Interviewer: Our nanobody covers a mostly helical surface of a P27 family phage terminase small subunit, where nonpolar side chains lie between lysines.

The target sequence is: MTIRKLELQLMSRIDQDDLIEVKKIKRYIQLIKLDIACDRAIKKDGSTIVIENGTQRFIKSHPAMTEKMKINAQLIALEKTFNFISEGDAPSSTPSPVEEEPTEDDLI

The starting nanobody is: QLQLVESGGGLVQAGGSLRLSCTASGSVLVQGWFRQGPGKEREFVAYINVYNGSTYYADSVKGRFTISRDNAKNTLYLQMNSLKSEDTAVYYCAAVSESNPNEVVWGKGTRVTVSS

In silico complex, binder last:
């Protein structure tokens, strides 16, 4: 499922004349894009990074790790506020975060 | 103010197991573990999404450590198996509260020593 298909699915479940609900879905999609960007950075660099400062090398957590925690907390908080109209609480959770396939270059 | 209280640290022989606990004083959305070894920077271990149960692990602990949560007790666990001397560290609980989702809150830590 692409991010665009997820957005369309979520939009179909709200009163689209309620611009607050529309804005919440747009923000939710932005947070998902940020979470994916964190995943890409971690996959490229590993969950730890080597920091070299002249003659010293040391290892620390990738900065994205705490950012992912905050992004995921914000996703959860936002999910609790949706007002869906067509079906009760239909499955709003996917088995995993939406993975973006390269069908269109959507860069953050 | 969200507070996190870790427990379960101690001395254990290499190859052994230990379970850490972290009880939160209020609602949390994401909760996890970091650790800091002697003379090292703090590093990520694992976190769990409290809402859907999704987990994420550092490569160094995959297959040996399991993160889980008892939602009724508001308590996070870290089951650590096949412990190595490299796992010696102070383990810190971390969480993001529902009331302030832009900030990571930290516990005071629990000490784990793995002897060979």
């Amino acid at each position: 499922m692409t991010i665009r298909k997820l957005e369309l699915q979520l939009m179909s479940r709200i009163d689209q004349d309620d611009l607050i609900e529309v804005k919440k879905i747009k923000r939710y999609i932005q947070l998902i894009k940020l979470d994916i960007a964190c995943d890409r950075a971690i996959k490229k660099d590993g969950s730890t990074i080597v920091i070299e400062n002249g003659t010293q090398r040391f290892i620390k957590s990738h900065p994205a790790m705490t950012e992912k925690m905050k992004i995921n907390a914000q996703l959860i908080a936002l999910e609790k506020t949706f007002n869906f109209i067509s079906e009760g609480d239909a499955p709003s959770s996917t088995p995993s975060p939406v993975e973006e396939e390269p069908t269109e270059d959507d860069l953050i | 103010q969200l507070q996190l209280v870790e427990s379960g640290g101690g001395l254990v022989q290499a190859g052994g197991s230990l379970r850490l606990s972290c009880t939160a004083s209020g609602s949390v959305l994401v909760q996890g573990w970091f650790r800091q070894g002697p003379g090292k920077e703090r590093e990520f271990v694992a976190y769990i999404n409290v809402y859907n149960g999704s987990t994420y692990y550092a490569d160094s602990v995959k297959g040996r450590f399991t993160i889980s949560r008892d939602n009724a007790k508001n308590t996070l666990y870290l089951q650590m198996n096949s412990l190595k001397s490299e796992d010696t560290a102070v383990y810190y609980c971390a969480a993001v509260s529902e009331s302030n989702p832009n900030e990571v809150v930290w516990g005071k830590g629990t000490r784990v020593t793995v002897s060979s």

How should we read the results?

Designer: Every structure and outcome here is computed, with nothing measured. Numbering is sequential along each chain, not by an antibody scheme. Swapped residues always belong to the binder, and the residues they touch to the target.

Interviewer: The first step puts arginine in place of Tyr51, which rests against the target's Ile76 and Lys80. What happens?

Designer: It is predicted to be tolerated, with no real change, so the starting design remains the running best. Arginine keeps Ile76 and forms a salt bridge with Glu79, perhaps just offsetting the lost Lys80 contact.

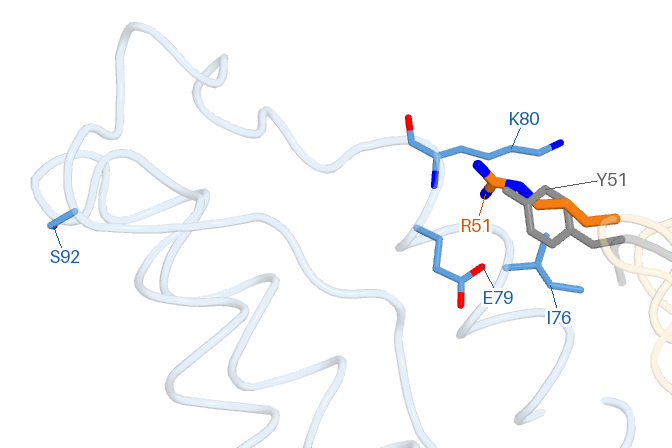
Arginine in place of Tyr51 near target Ile76, Glu79 and Lys80, with the old side chain gray, the new orange and target residues blue. These views use one predicted model apiece and draw its polar contacts as dashes; the text counts only contacts that most of the models share.

Interviewer: What about methionine in place of Val30, which touches Met69, Asn72 and Ala73?

Designer: That is predicted to improve binding, and it is kept. Methionine meets the same residues, and its longer, flexible chain may fit them more closely.

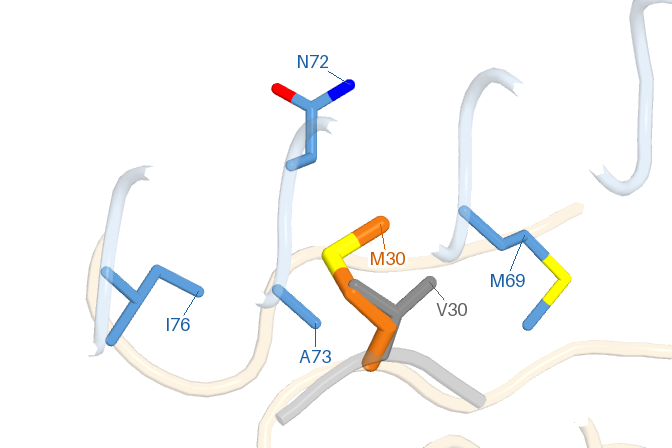
Methionine in place of Val30, by target Met69, Asn72, Ala73 and Ile76.

Interviewer: Now take aspartate in place of Tyr51, by Ile76 and Lys80, with leucine in place of Pro101, by Ala73 and Gln74.

Designer: The calculation favors the pair, and both carry forward. Leucine adds contact with Ala77 and a backbone hydrogen bond to Gln74. Aspartate keeps Ile76 but sits near the similarly charged Glu79. Leucine's chemistry looks more helpful, but this step cannot separate them.

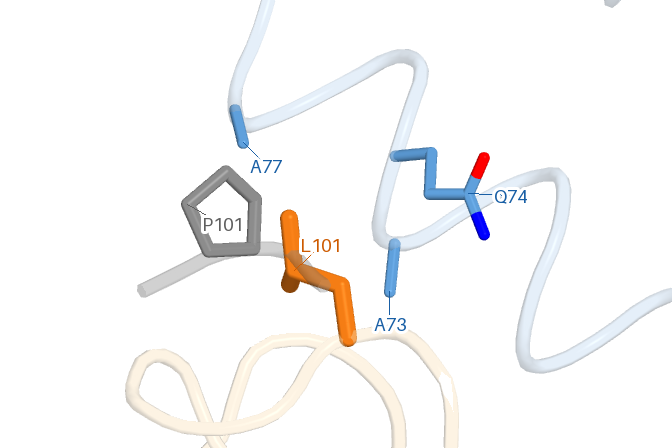
Leucine in place of Pro101, by target Ala73, Gln74 and Ala77.

Interviewer: And methionine in place of Val96, which lies against Met69, Lys70 and Ala73?

Designer: It is predicted to impair binding. Those contacts persist, but binder Asn102 loses its hydrogen bond to Gln74, and binder Val104 leaves Thr66. The extra length may displace the loop.

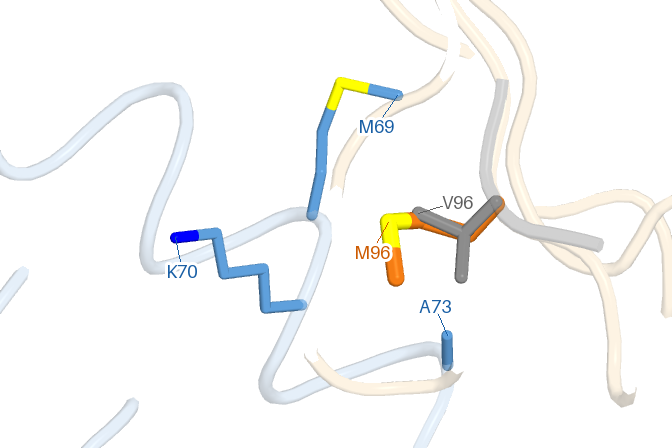
Methionine in place of Val96 near target Met69, Lys70 and Ala73, with the old binder overlaid on the new pose.

Interviewer: Suppose we put isoleucine in place of Asn49, which touches Ile76, and histidine in place of Asn102, which hydrogen-bonds to Gln74.

Designer: The result is far inferior by the score. Isoleucine still meets Ile76, but binder Leu29 no longer does, and histidine only grazes Lys70 and Gln74. The lost hydrogen bond may matter, though either swap could be responsible.

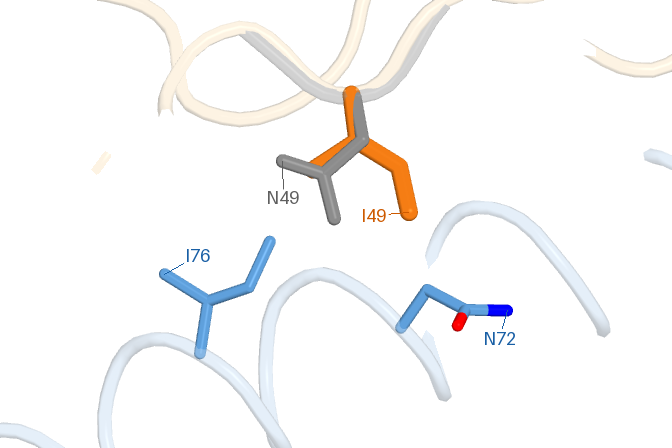
Isoleucine in place of Asn49 near target Asn72 and Ile76, with the old binder overlaid on the new pose.

Interviewer: How does tyrosine fare in place of Met30, now touching Met69, Asn72, Ala73 and Ile76?

Designer: It is predicted to be advantageous and joins the running best. The ring keeps all but Ile76. Elsewhere, the backbone of binder Arg42 hydrogen-bonds to Ser61, binder Tyr47 bonds to the Met65 backbone, and binder Val104 trades Thr66 for Met69. The broad ring may seat the whole nanobody better.

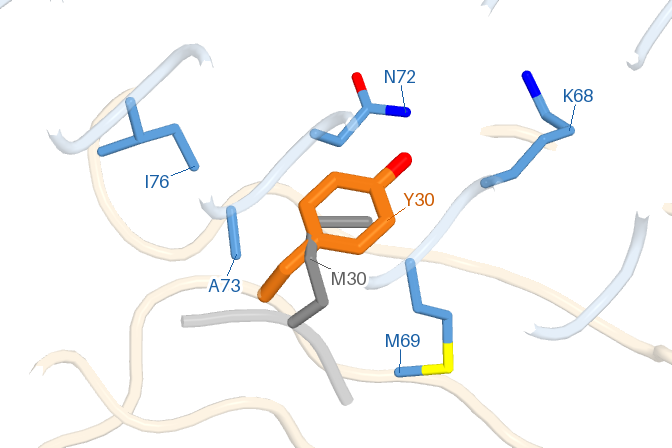
Tyrosine in place of Met30, by target Met69, Asn72, Ala73 and Ile76.

Interviewer: What of glycine in place of Leu29, which covers Ala73, Ile76 and Ala77?

Designer: Binding is predicted to diminish sharply, and no reliable pose emerges. Glycine has no side chain, so it probably leaves that nonpolar patch uncovered and may loosen the loop.

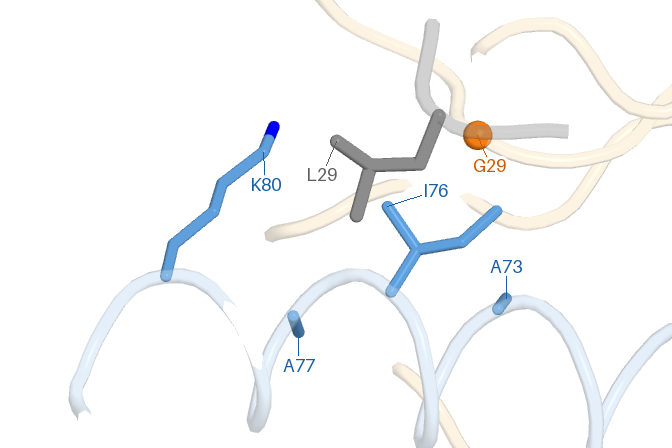
Glycine in place of Leu29, by target Ala73, Ile76 and Ala77.

Interviewer: Consider threonine in place of Asn49 and asparagine in place of Asp51. Both old residues touch Ile76, and the aspartate is near Glu79.

Designer: The calculation strongly disfavors this. Both retain Ile76, the charge repulsion disappears, and binder Glu98 gains a salt bridge to Lys80, although binder Glu41 leaves Thr48. The contacts do not explain so large a drop.

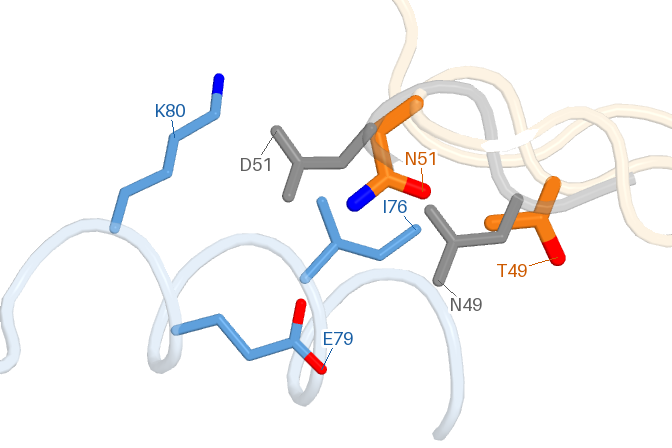
Threonine in place of Asn49 and asparagine in place of Asp51, by target Ile76, Glu79 and Lys80.

Interviewer: What about tyrosine in place of Gln31 and leucine in place of Gly32, where both old residues just brush Met69?

Designer: Together they are predicted to be severely damaging, leaving the binder's placement uncertain. There may be too little room for the added bulk, at the interface or within the nanobody.

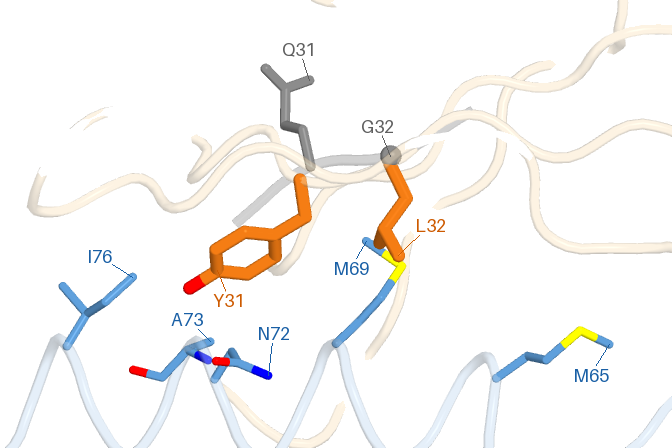
Tyrosine in place of Gln31 and leucine in place of Gly32, overlaid on the earlier pose near target Met65, Met69 and Asn72.

Interviewer: Next is tyrosine in place of Asp51, beside Ile76 and Glu79, with glutamate in place of Val96, against Met69, Lys70 and Ala73.

Designer: This is predicted to impair binding greatly, with no dependable pose. Earlier designs accommodate Tyr51, so I suspect the cost of burying glutamate's charge against Met69, though that swap is not isolated.

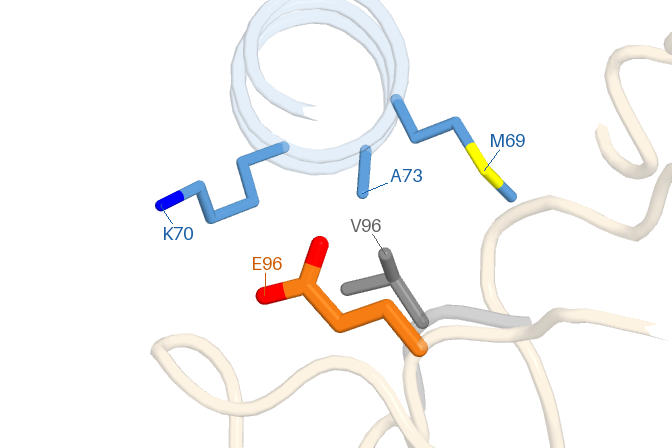
Glutamate in place of Val96, overlaid on the earlier pose near target Met69, Lys70 and Ala73.

Interviewer: And glycine in place of Leu29, over Ala73, Ile76 and Ala77, plus asparagine in place of Tyr56, which skims Asp39 and Lys68?

Designer: That is far inferior by the score, and the complex cannot be modelled with confidence. The glycine swap does this alone, so we learn little about position 56.

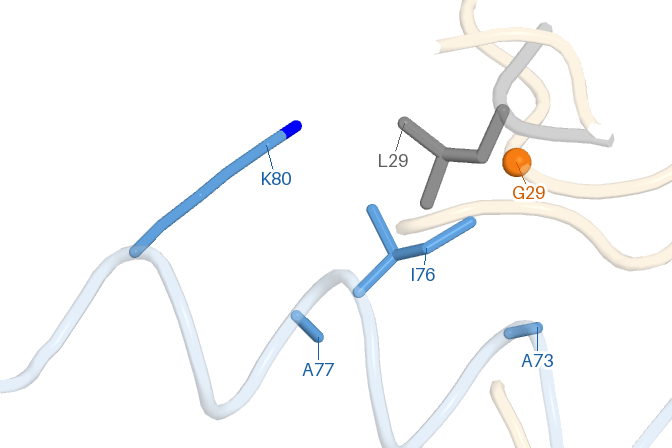
Glycine in place of Leu29, near target Ala73, Ile76, Ala77 and Lys80.

Interviewer: How about leucine in place of Tyr30, which contacts Met69, Asn72 and Ala73?

Designer: The calculation disfavors it. Leucine holds those contacts and adds Ile76, but the hydrogen bonds from binder Arg42 and Tyr47 vanish. That fits the idea that tyrosine helps seat the binder.

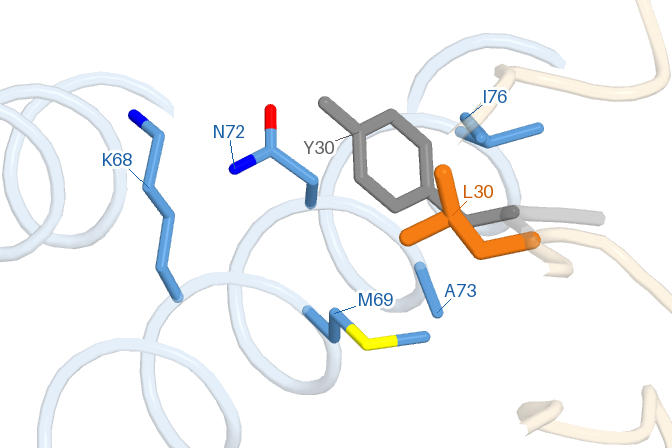
Leucine in place of Tyr30, by target Met69, Asn72, Ala73 and Ile76.

Interviewer: Take glutamine in place of Leu101, on Ala73, Gln74 and Ala77, with aspartate in place of Val104, on Met69 and Lys70.

Designer: The pair is predicted to be very damaging, and no trustworthy pose remains. Both put polar groups where nonpolar ones meet the helix, which probably makes shedding water costly.

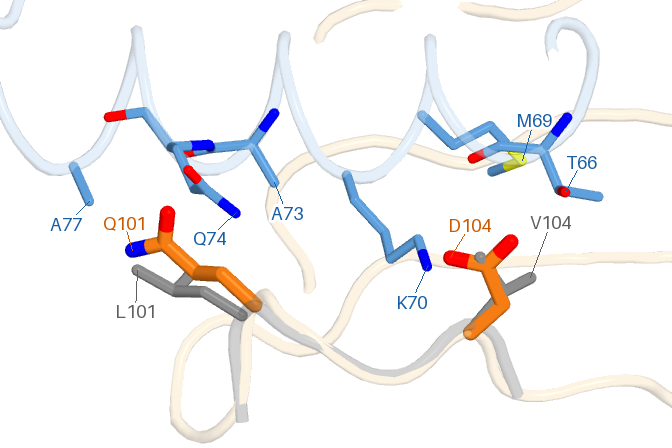
Glutamine in place of Leu101 and aspartate in place of Val104, overlaid on the earlier pose near target Met69, Lys70, Ala73 and Ala77.

Interviewer: What if proline returns in place of Leu101, against Ala73, Gln74 and Ala77?

Designer: It is predicted to diminish binding greatly, with no convincing placement. This supports a role for leucine in the earlier paired gain, perhaps through reaching Ala77 or freeing the backbone.

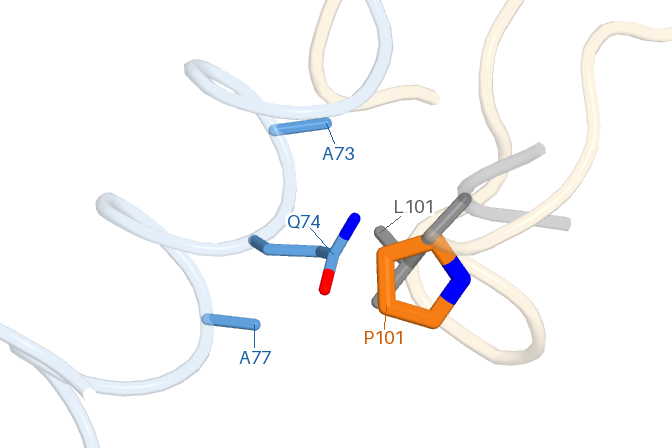
Proline in place of Leu101, by target Ala73, Gln74 and Ala77.

Interviewer: And methionine in place of Tyr47, which touches Lys68 and Met69 and hydrogen-bonds to the Met65 backbone?

Designer: That is inferior by the score. Methionine lies against Met65 and Met69, but it lacks tyrosine's hydroxyl, and the lost bond is a likely reason.

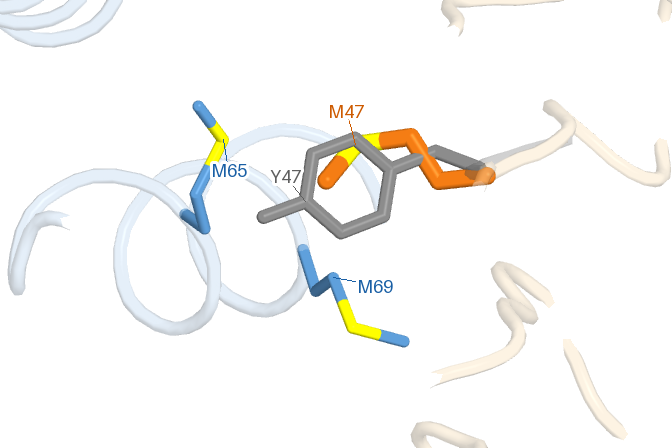
Methionine in place of Tyr47 near target Met65 and Met69, with the old binder overlaid on the new pose.

Interviewer: What comes of tyrosine in place of Glu103, which scarcely reaches Lys70?

Designer: It is predicted to impair binding. Tyrosine hardly reaches Lys70 either, so direct contacts explain little. A longer-range attraction to the lysine may be lost.

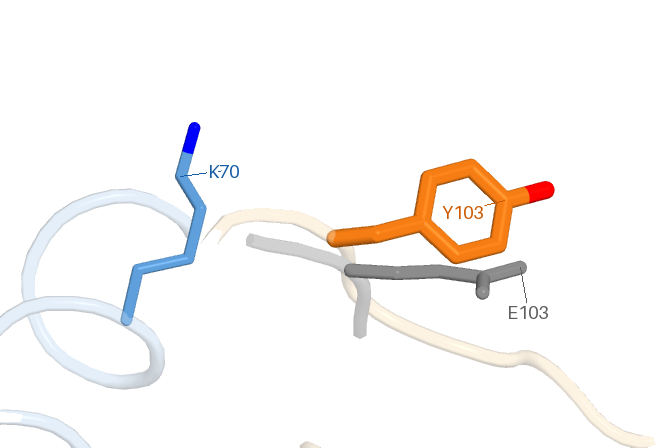
Tyrosine in place of Glu103, by target Lys70.

Interviewer: Then tryptophan in place of Asp51, next to Ile76 and Glu79?

Designer: The calculation disfavors it. Tryptophan touches Ile76 and Lys80 and removes the repulsion, while binder Glu98 pairs with Lys80. These apparent gains leave the outcome unexplained.

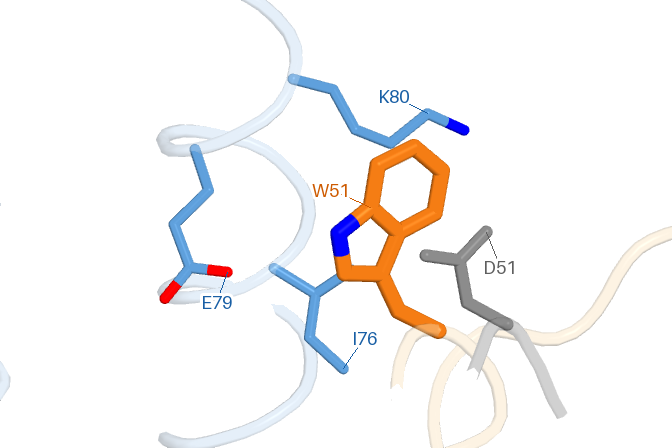
Tryptophan in place of Asp51, by target Ile76, Glu79 and Lys80.

Interviewer: Consider tyrosine in place of Leu29, on Ala73, Ile76 and Ala77, with arginine in place of Val96, on Met69, Lys70 and Ala73.

Designer: They are predicted to be highly damaging, with no reliable pose. Either larger side chain could crowd the helix, and arginine may also repel Lys70.

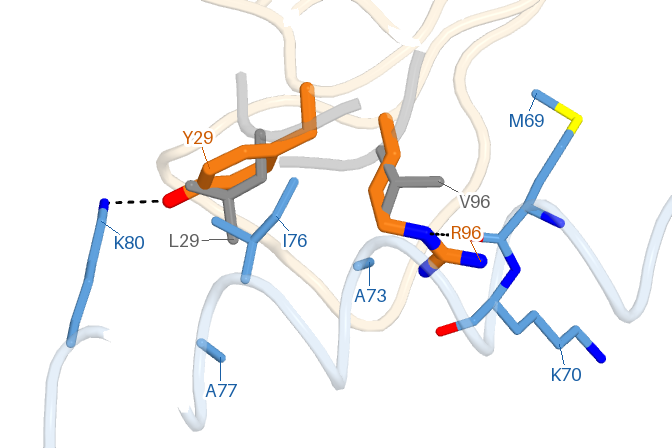
Tyrosine in place of Leu29 and arginine in place of Val96, by target Met69, Lys70, Ala73 and Ile76.

Interviewer: What about threonine in place of Val104, which rests on Met69 and Lys70?

Designer: It is far inferior by the score, and the pose becomes uncertain. Threonine has nearly valine's shape, with a hydroxyl replacing a methyl, so this spot probably needs to be nonpolar.

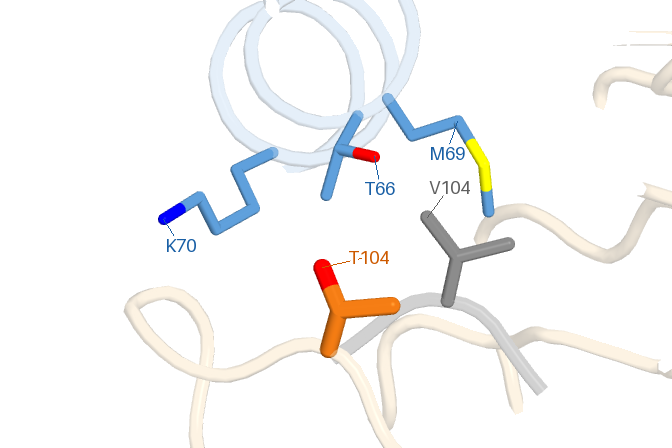
Threonine in place of Val104, by target Thr66, Met69 and Lys70.

Interviewer: Which design is best overall?

Designer: The one with tyrosine in place of Val30, aspartate in place of Tyr51 and leucine in place of Pro101. It is far superior to the start by the score, with moderate confidence in its predicted interface.

Its sequence is: QLQLVESGGGLVQAGGSLRLSCTASGSVLYQGWFRQGPGKEREFVAYINVDNGSTYYADSVKGRFTISRDNAKNTLYLQMNSLKSEDTAVYYCAAVSESNLNEVVWGKGTRVTVSS

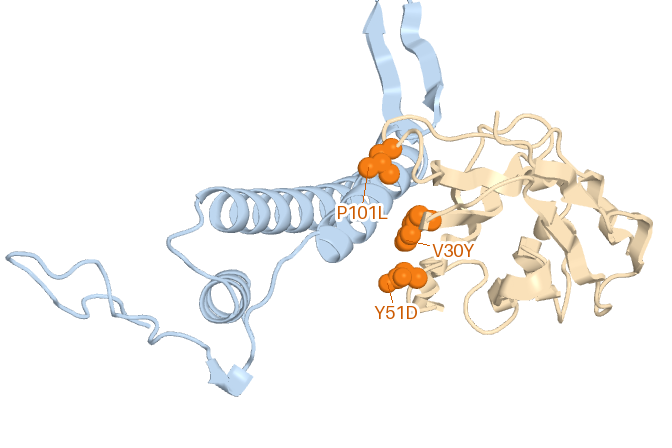
The final complex, with the target pale blue, the binder pale orange and side chains that differ from the start as orange spheres.

Interviewer: So what does this target want from a binder?

Designer: The predictions favor nonpolar cover along the target's Met69, Ala73, Ile76 and Ala77. On the binder, that means leucines at 29 and 101, compact valines at 96 and 104, and tyrosine at 30. They also favor keeping binder Tyr47 and, less certainly, Asn102 as hydrogen-bond partners, along with Asn49, Asp51 and Glu103, whose contacts say less about why. They argue against shrinking 29, lengthening 96, putting proline at 101 or making 104 polar, and against enlarging 31 and 32 together.